Shaping a nanobody to a DUF1482 family protein

The site on this DUF1482 family protein from Enterobacterales mixes nonpolar side chains, charged groups and exposed backbone across strands and helices. A binder must cover the greasy surface while compensating polar groups for the water they lose.

Target sequence: MISMFVLVGSLCLTNQEGQNVCRPEALLTFENAELCASGMNNVINGKLSRREPALSAKEIIEKYHLRCTEAPMVTEGELQHELK

Starting nanobody (VHH): QLQLVESGGGLVQAGGSMRLSCAASGSIANKSMGWHRQAPGKQRELVAAIVIDLIYLDDSVKGRFTISRDNTKNTVYLQMNSLKVEDTAVYYCARLDLRGWIYYYYWGQGTQVTVSS

Modelled complex:
């Protein structure tokens, strides 16, 4: 098991009953916090350029709950060993 | 068992275009799907990723590459335009998943992209 920095955001979807359901979801992994912060900026800048509602970078972060989190990851071999 | 199968690679002239496809054996809706590449003698690097309407594009490919998905076909696409010799690599489709408190990638077998000068 190795440790990585994960860019996390909220995934909000409307189910077939019309309910809005939100959960955290992993977007990307990075080797360190600096690369994760740069990756977060990359995603934000992509949203700004798409001419959606005129949201600031701060508003995009708040809307999608973007954050970088240190979290464990497994390799393919470790996954097979850990899961029965 | 999730399987990811890349297609669409080959030989292309510099300045040309190519579209890669990644077909998944299961639903990709609301999953983090992406493309990584590995040139000979280099580490695998992230090129692009998509989750819902959030898109990551590496700075080296911004303005040239576009990532998209078709959830009805469980397929992710990488449109590559204005290709450069430096884009030559094996391109891998990837899915980032979370189970319990652990993150891991599923990888395809890769497709070769060769850009000739």
């Amino acid at each position: 098991m190795i440790s990585m920095f994960v860019l996390v955001g909220s995934l909000c979807l409307t189910n077939q009953e019309g309910q809005n359901v939100c959960r955290p979801e992993a977007l990307l992994t990075f080797e360190n916090a600096e690369l994760c912060a740069s990756g977060m900026n990359n995603v934000i800048n992509g949203k700004l350029s798409r001419r959606e509602p005129a949201l600031s970078a701060k508003e995009i972060i708040e809307k999608y709950h973007l954050r970088c989190t240190e979290a464990p990851m497994v390799t393919e071999g470790e996954l097979q060993h850990e899961l029965k | 068992q999730l399987q990811l199968v890349e297609s669409g690679g080959g030989l292309v002239q510099a300045g040309g275009s190519m579209r890669l496809s990644c077909a998944a054996s299961g639903s990709i809706a609301n999953k983090s799907m992406g493309w990584h590449r590995q040139a000979p003698g280099k580490q695998r690097e992230l090129v692009a990723a998509i989750v819902i309407d959030l898109i990551y594009l590496d700075d080296s490919v911004k303005g040239r590459f576009t990532i998209s998905r078709d959830n009805t076909k469980n397929t992710v696409y990488l449109q590559m335009n204005s290709l450069k010799v430096e884009d030559t690599a094996v391109y891998y489709c990837a899915r980032l998943d979370l189970r319990g408190w652990i993150y891991y990638y599923y990888w395809g077998q890769g497709t070769q992209v060769t850009v000739s000068s």

All structures and binding outcomes here are computed, not measured. Residues are numbered sequentially along each chain, without an antibody numbering scheme. Each round mutates the parent sequence, the best design so far, and is judged against it. Mutations always belong to the binder.

1. Is complex formation with the target favoured or disfavoured by Y103V? Prediction: Strongly favoured. In the binder's CDR3 loop, Tyr103 lies against target Val6, Ala26, Ala71 and Met73. Valine keeps the Val6 and Met73 contacts and the backbone hydrogen bonds to target Pro72 and Val74, while binder Leu98 settles onto target Pro24, Glu25 and Ala26. A compact, beta-branched residue probably suits this strand-like pairing and leaves the loop more room. Y103V is carried forward.

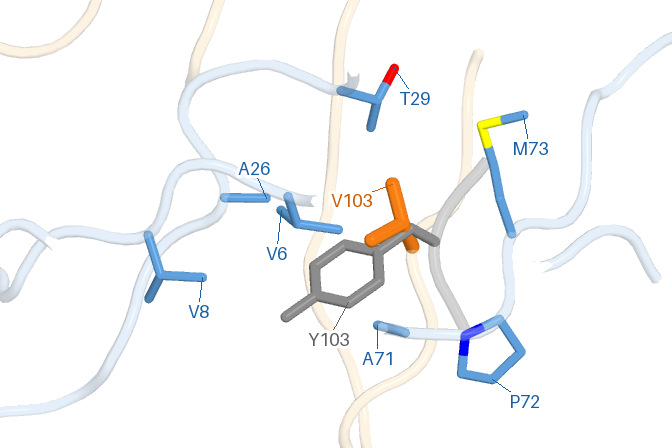
Y103V, with the old side chain in gray, the new in orange, and target residues including Val6, Ala26 and Met73 in blue. Dashes in these pictures mark polar contacts in a single prediction; the text counts only contacts that most of the models share.

2. Up, down, or flat: binding after K31R/L54I/I55V/L96V? Prediction: Sharply down. In CDR3, Leu96 covers target residues Ala26 to Thr29, a stretch the shorter valine hardly reaches. Arg31 in CDR1 keeps a positive charge near target Arg23. In CDR2, Ile54 retains target Val43 and Tyr64, and Val55 meets target Arg50. Lost packing at 96 is a plausible cause, though no mutation is isolated. The parent sequence stands.

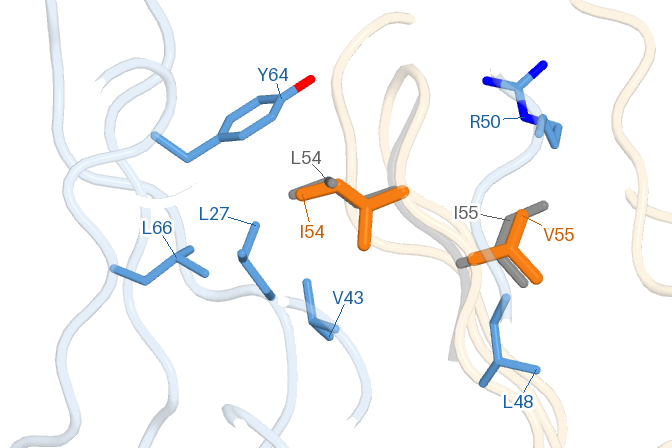
L54I/I55V near target Val43, Arg50 and Tyr64.

3. Does V51L/L57Y/W101G/Y105R bring about stronger binding than that of the parent sequence? Prediction: Yes, stronger binding is expected. In CDR2, Leu51 adds target Leu11 and Glu25 to valine's Leu27 contact, and Tyr57 adds target Ser49. In CDR3, Gly101 gives up tryptophan's hold on target Val8 and Pro24, while Arg105 preserves the hydrogen bond to target Thr29. Binder Lys31 gains a salt bridge to target Glu25, and binder Asp53 switches from target Lys47 to Lys63. The net gain cannot be assigned to one mutation, and all four are carried forward.

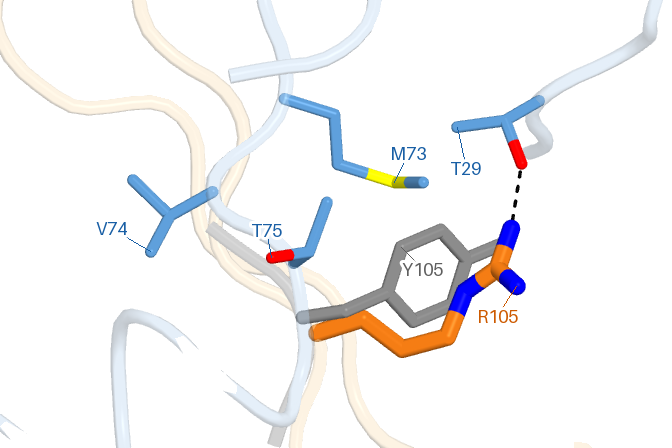
Y105R beside target Thr29, Met73 and Val74.

4. Is the N30S/D53G/L98F/I102V variant an improvement over the parent sequence for binding the target? Prediction: No, it's on par. Gly53 loses aspartate's links to target Leu55, Lys63 and Tyr64, and Val102 lets go of target Met1. Meanwhile Ser30 hydrogen-bonds to target Arg23, and Phe98 extends onto target Val8 and Ala26. Gains and losses may cancel, and none of the mutations is kept.

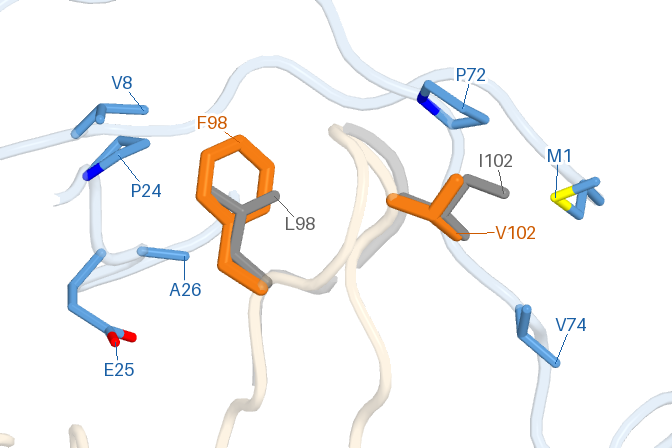
L98F/I102V with target Val8, Pro24, Ala26 and Pro72.

5. Is complex formation favoured or disfavoured by K31G/L51K/L96A/I102V? Prediction: Strongly disfavoured. Gly31 forfeits the salt bridge to target Glu25, and Ala96 retains only target Thr29. Lys51 bonds to the backbone of target Ala26 but leaves Leu11, while Val102 trades target Met1 for Val74. The nanobody shifts, and its Leu46 and Ala49 come off target Leu28. Thinner nonpolar cover of this strand probably contributes. The parent sequence stays.

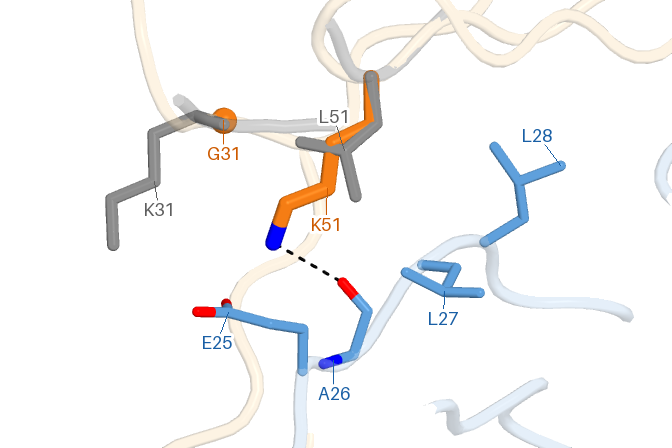
L51K/K31G near target Glu25, Ala26 and Leu27, with the old binder laid onto the new pose.

6. Up, down, or flat: binding after I55T/L98Y? Prediction: Flat. Binder position 55 only grazes target Asn42 and Val43 with either side chain. Tyr98 keeps leucine's contacts with target Pro24 and Glu25 and adds Val8 and Ala26, as phenylalanine does. An aromatic ring seems to fit here, but the wider contact brings no net advantage, and the variant is set aside.

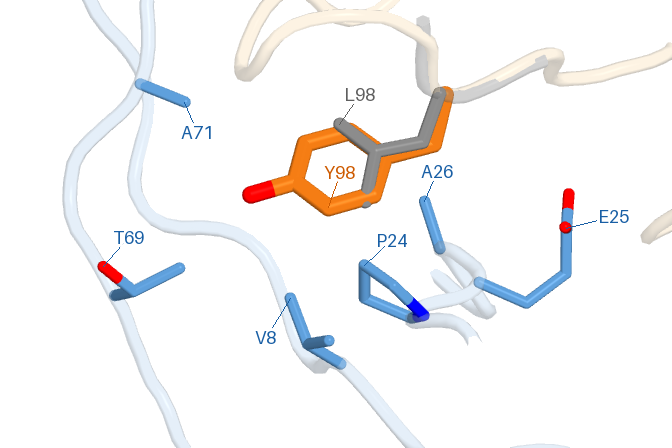
L98Y beside target Val8, Pro24, Glu25 and Ala26.

7. Does S32L/L98R/V103L/R105F bring about stronger binding than that of the parent sequence? Prediction: No, binding weakens greatly. The variant cannot be placed reliably, so its contacts are unknown. In the parent, Ser32 hydrogen-bonds to the backbone of target Leu27, and Arg105 to target Thr29. Leucine and phenylalanine side chains can make neither bond, which may matter, but the mutations at 98 and 103 could also contribute. Nothing is kept.

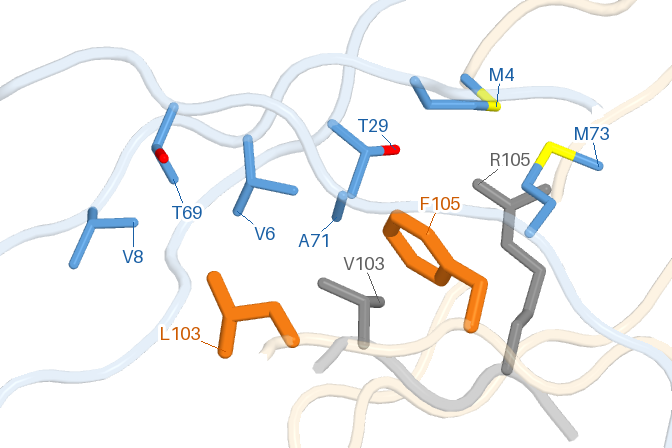
V103L/R105F with target Val6, Thr29 and Met73.

8. Is the I52A/D97V/I102R/V103P variant an improvement for binding the target? Prediction: No, it's a step backward. Proline has no backbone NH, and Pro103 loses valine's hydrogen bonds to target Pro72 and Val74. Ala52 scarcely reaches target Leu11, Arg102 keeps target Pro72 but not Met1, and Val97 removes a negative charge near target Glu25. Broken backbone pairing is a likely cost among several. The parent sequence remains.

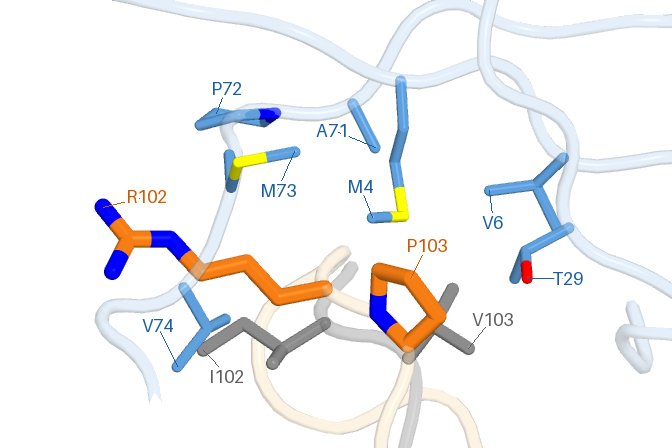
V103P/I102R near target Val6, Pro72, Met73 and Val74.

9. Is complex formation favoured or disfavoured by R105P? Prediction: Neither; formation is essentially unaffected. Proline gives up arginine's hydrogen bond to target Thr29, stays against Met73 and adds Val74. Binder framework residues Arg44 and Trp107 pick up target Glu76. The hydrogen bond appears dispensable, at least when other contacts replace it. Arg105 stays.

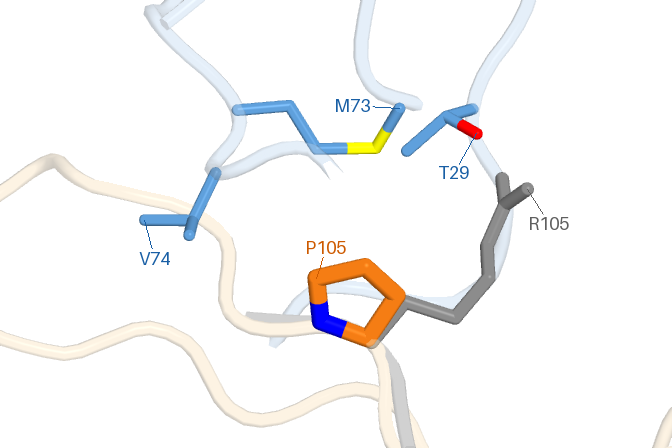
R105P beside target Thr29, Met73 and Val74.

10. Up, down, or flat: binding after Y57T/V103I? Prediction: Flat. Thr57 loses tyrosine's contact with target Ser49, but its backbone still bonds to target Asn42. Ile103 preserves valine's backbone pairing and packing while adding target Thr29 and Ala71. This fits the idea that position 103 suits a nonpolar, beta-branched residue. The parent sequence is unchanged.

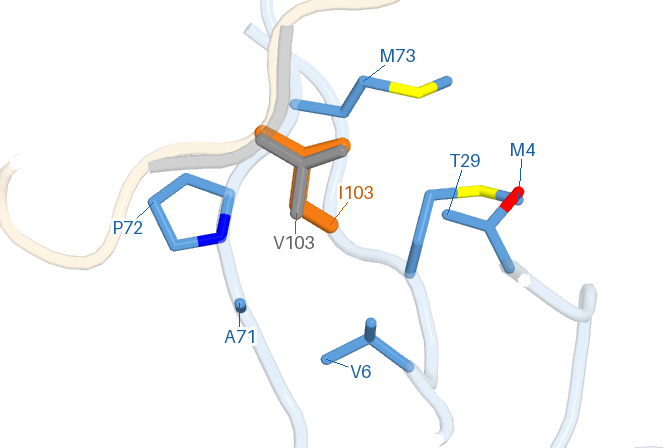
V103I among target Val6, Thr29, Ala71 and Met73.

11. Does L54Y/I102V bring about stronger binding than that of the parent sequence? Prediction: No, binding weakens. Binder Leu54 nestles among target Leu27, Val43, Tyr64 and Leu66, whereas tyrosine touches only Tyr64 and Leu48. Val102 again loses target Met1. Since I102V also occurs in the neutral round 4, the likelier problem is a ring too bulky for this nonpolar pocket. Neither mutation is kept.

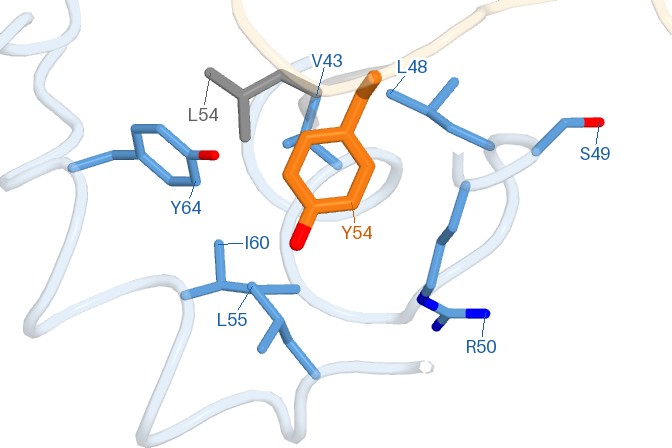
L54Y near target Val43, Leu48 and Tyr64.

12. Is the I52L/D97F/V103K/Y104F variant an improvement for binding the target? Prediction: No, it's a large step backward. No dependable complex emerges, so new contacts cannot explain the result. In the parent, Ile52 touches target Leu11, Asp97 lies near target Glu25, and Tyr104 rests on target Val74. Lys103 would bring a charge to valine's nonpolar seat on target Val6 and Met73, a plausible but unproven cause. The variant is dropped.

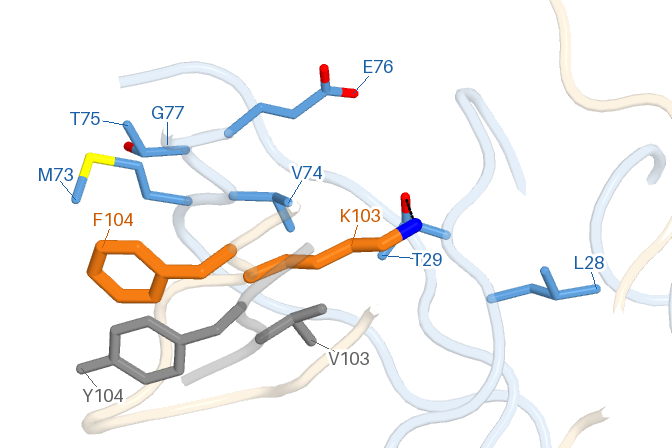
V103K/Y104F with target Thr29, Met73 and Val74.

13. Is complex formation favoured or disfavoured by S32L/D53E/L96S/R105Y? Prediction: Strongly disfavoured. The binder's placement is too uncertain to read contacts from. Leu32 lacks the hydroxyl for bonding to target Leu27, and Ser96 removes nonpolar bulk that covers target Ala26, Leu28 and Thr29. These seem more disruptive than Glu53, which keeps its charge, or Tyr105, which earlier parents accommodate. The parent sequence holds.

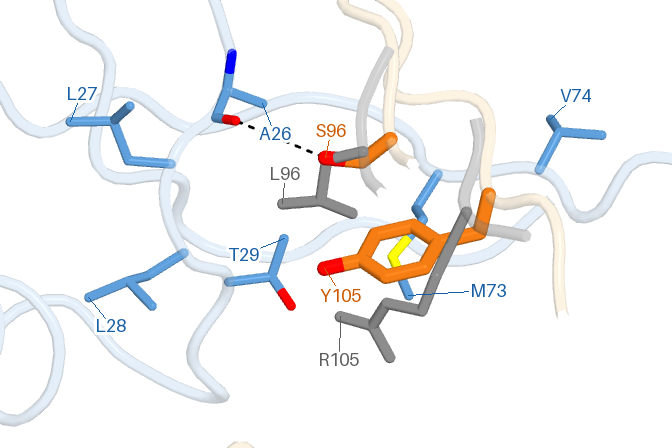
R105Y/L96S with target Ala26, Leu28, Thr29 and Met73.

14. Up, down, or flat: binding after D53S/L98V? Prediction: Down. Ser53 exchanges aspartate's contacts with target Leu55, Lys63 and Tyr64 for a hydrogen bond to target Glu52. Val98 touches target Ala26 instead of Pro24 and Glu25. Round 4 tolerates losing Asp53 alongside a larger residue at 98, so the cost here may come from shrinking 98 or from weakening both sites together. Neither mutation is kept.

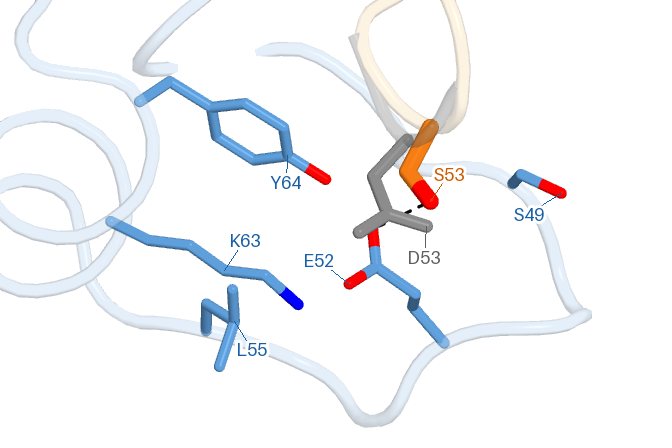
D53S near target Glu52, Leu55, Lys63 and Tyr64.

15. Does S32L/A49G/D97Y/V103L bring about stronger binding than that of the parent sequence? Prediction: No, binding weakens greatly. Leu32 still touches target Leu27 but loses serine's hydrogen bond, Gly49 leaves target Leu28, and Tyr97 only brushes target Glu25. The nanobody shifts, although Leu103 keeps its backbone pairing. S32L recurs in three large losses, which suggests a need for a small polar residue without isolating it. The parent sequence stays.

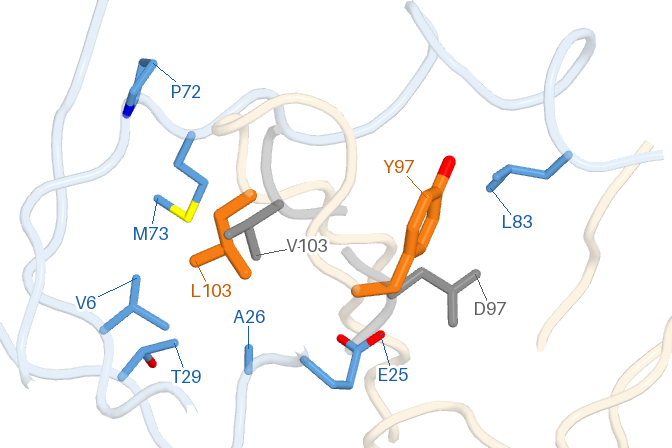
V103L/D97Y with target Val6, Glu25, Thr29 and Met73.

16. Is the Y57L/G101W variant an improvement over the parent sequence for binding the target? Prediction: Yes, an improvement. Where Gly101 makes almost no contact, tryptophan spreads over target Val8, Pro24 and Thr69. Leu57 keeps the backbone hydrogen bond to target Asn42 and meets Leu48 in place of Ser49. Covering nonpolar surface with the indole ring probably helps, though Leu57 may share the credit. Both mutations are kept, reversing half of round 3.

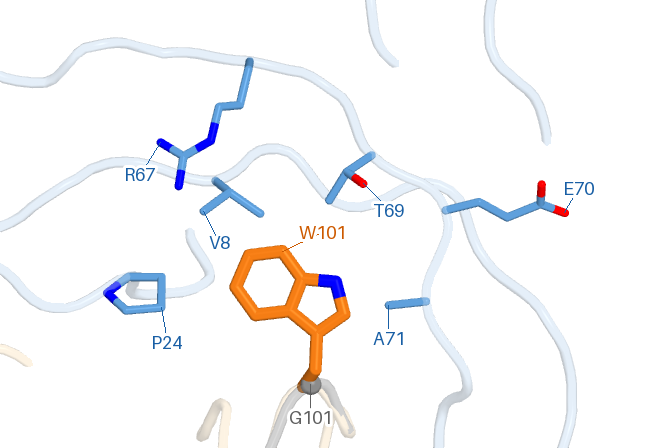
G101W beside target Val8, Pro24 and Thr69.

The best design overall is the round 16 variant, which differs from the start by V51L/Y103V/Y105R. It is predicted to bind far better than the start, and its interface is modelled with confidence.

Final sequence: QLQLVESGGGLVQAGGSMRLSCAASGSIANKSMGWHRQAPGKQRELVAAILIDLIYLDDSVKGRFTISRDNTKNTVYLQMNSLKVEDTAVYYCARLDLRGWIVYRYWGQGTQVTVSS

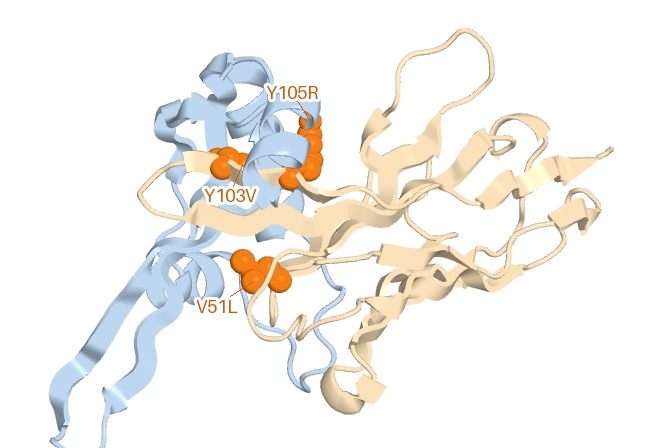
The whole final complex, with the target in pale blue, the binder in pale orange and the V51L/Y103V/Y105R side chains as orange spheres.

For this target, the predictions favour nonpolar packing anchored by hydrogen bonds to the backbone. The clearest preference is at binder position 103, where valine far outperforms tyrosine while pairing with target Pro72 and Val74, and isoleucine appears comparable. Elsewhere in CDR3, they favour leucine at 96 over target Ala26, Leu28 and Thr29, leucine or an aromatic at 98, and probably tryptophan at 101. Position 105 is more permissive.

In CDR1 and CDR2, the favoured arrangement has Ser32 bonded to target Leu27, Lys31 paired with target Glu25, and leucines at 51 and 54 against target Leu27. Binder Leu46, Ala49 and Tyr56 cover target Leu28. Binder Asp53 links to target Lys63 and Tyr64, although its loss can apparently be offset.

The predictions argue against leucine at 32, smaller residues at 96, tyrosine at 54, and proline, lysine or possibly leucine at 103. These cautions come from mutations made in combination, so each remains an inference.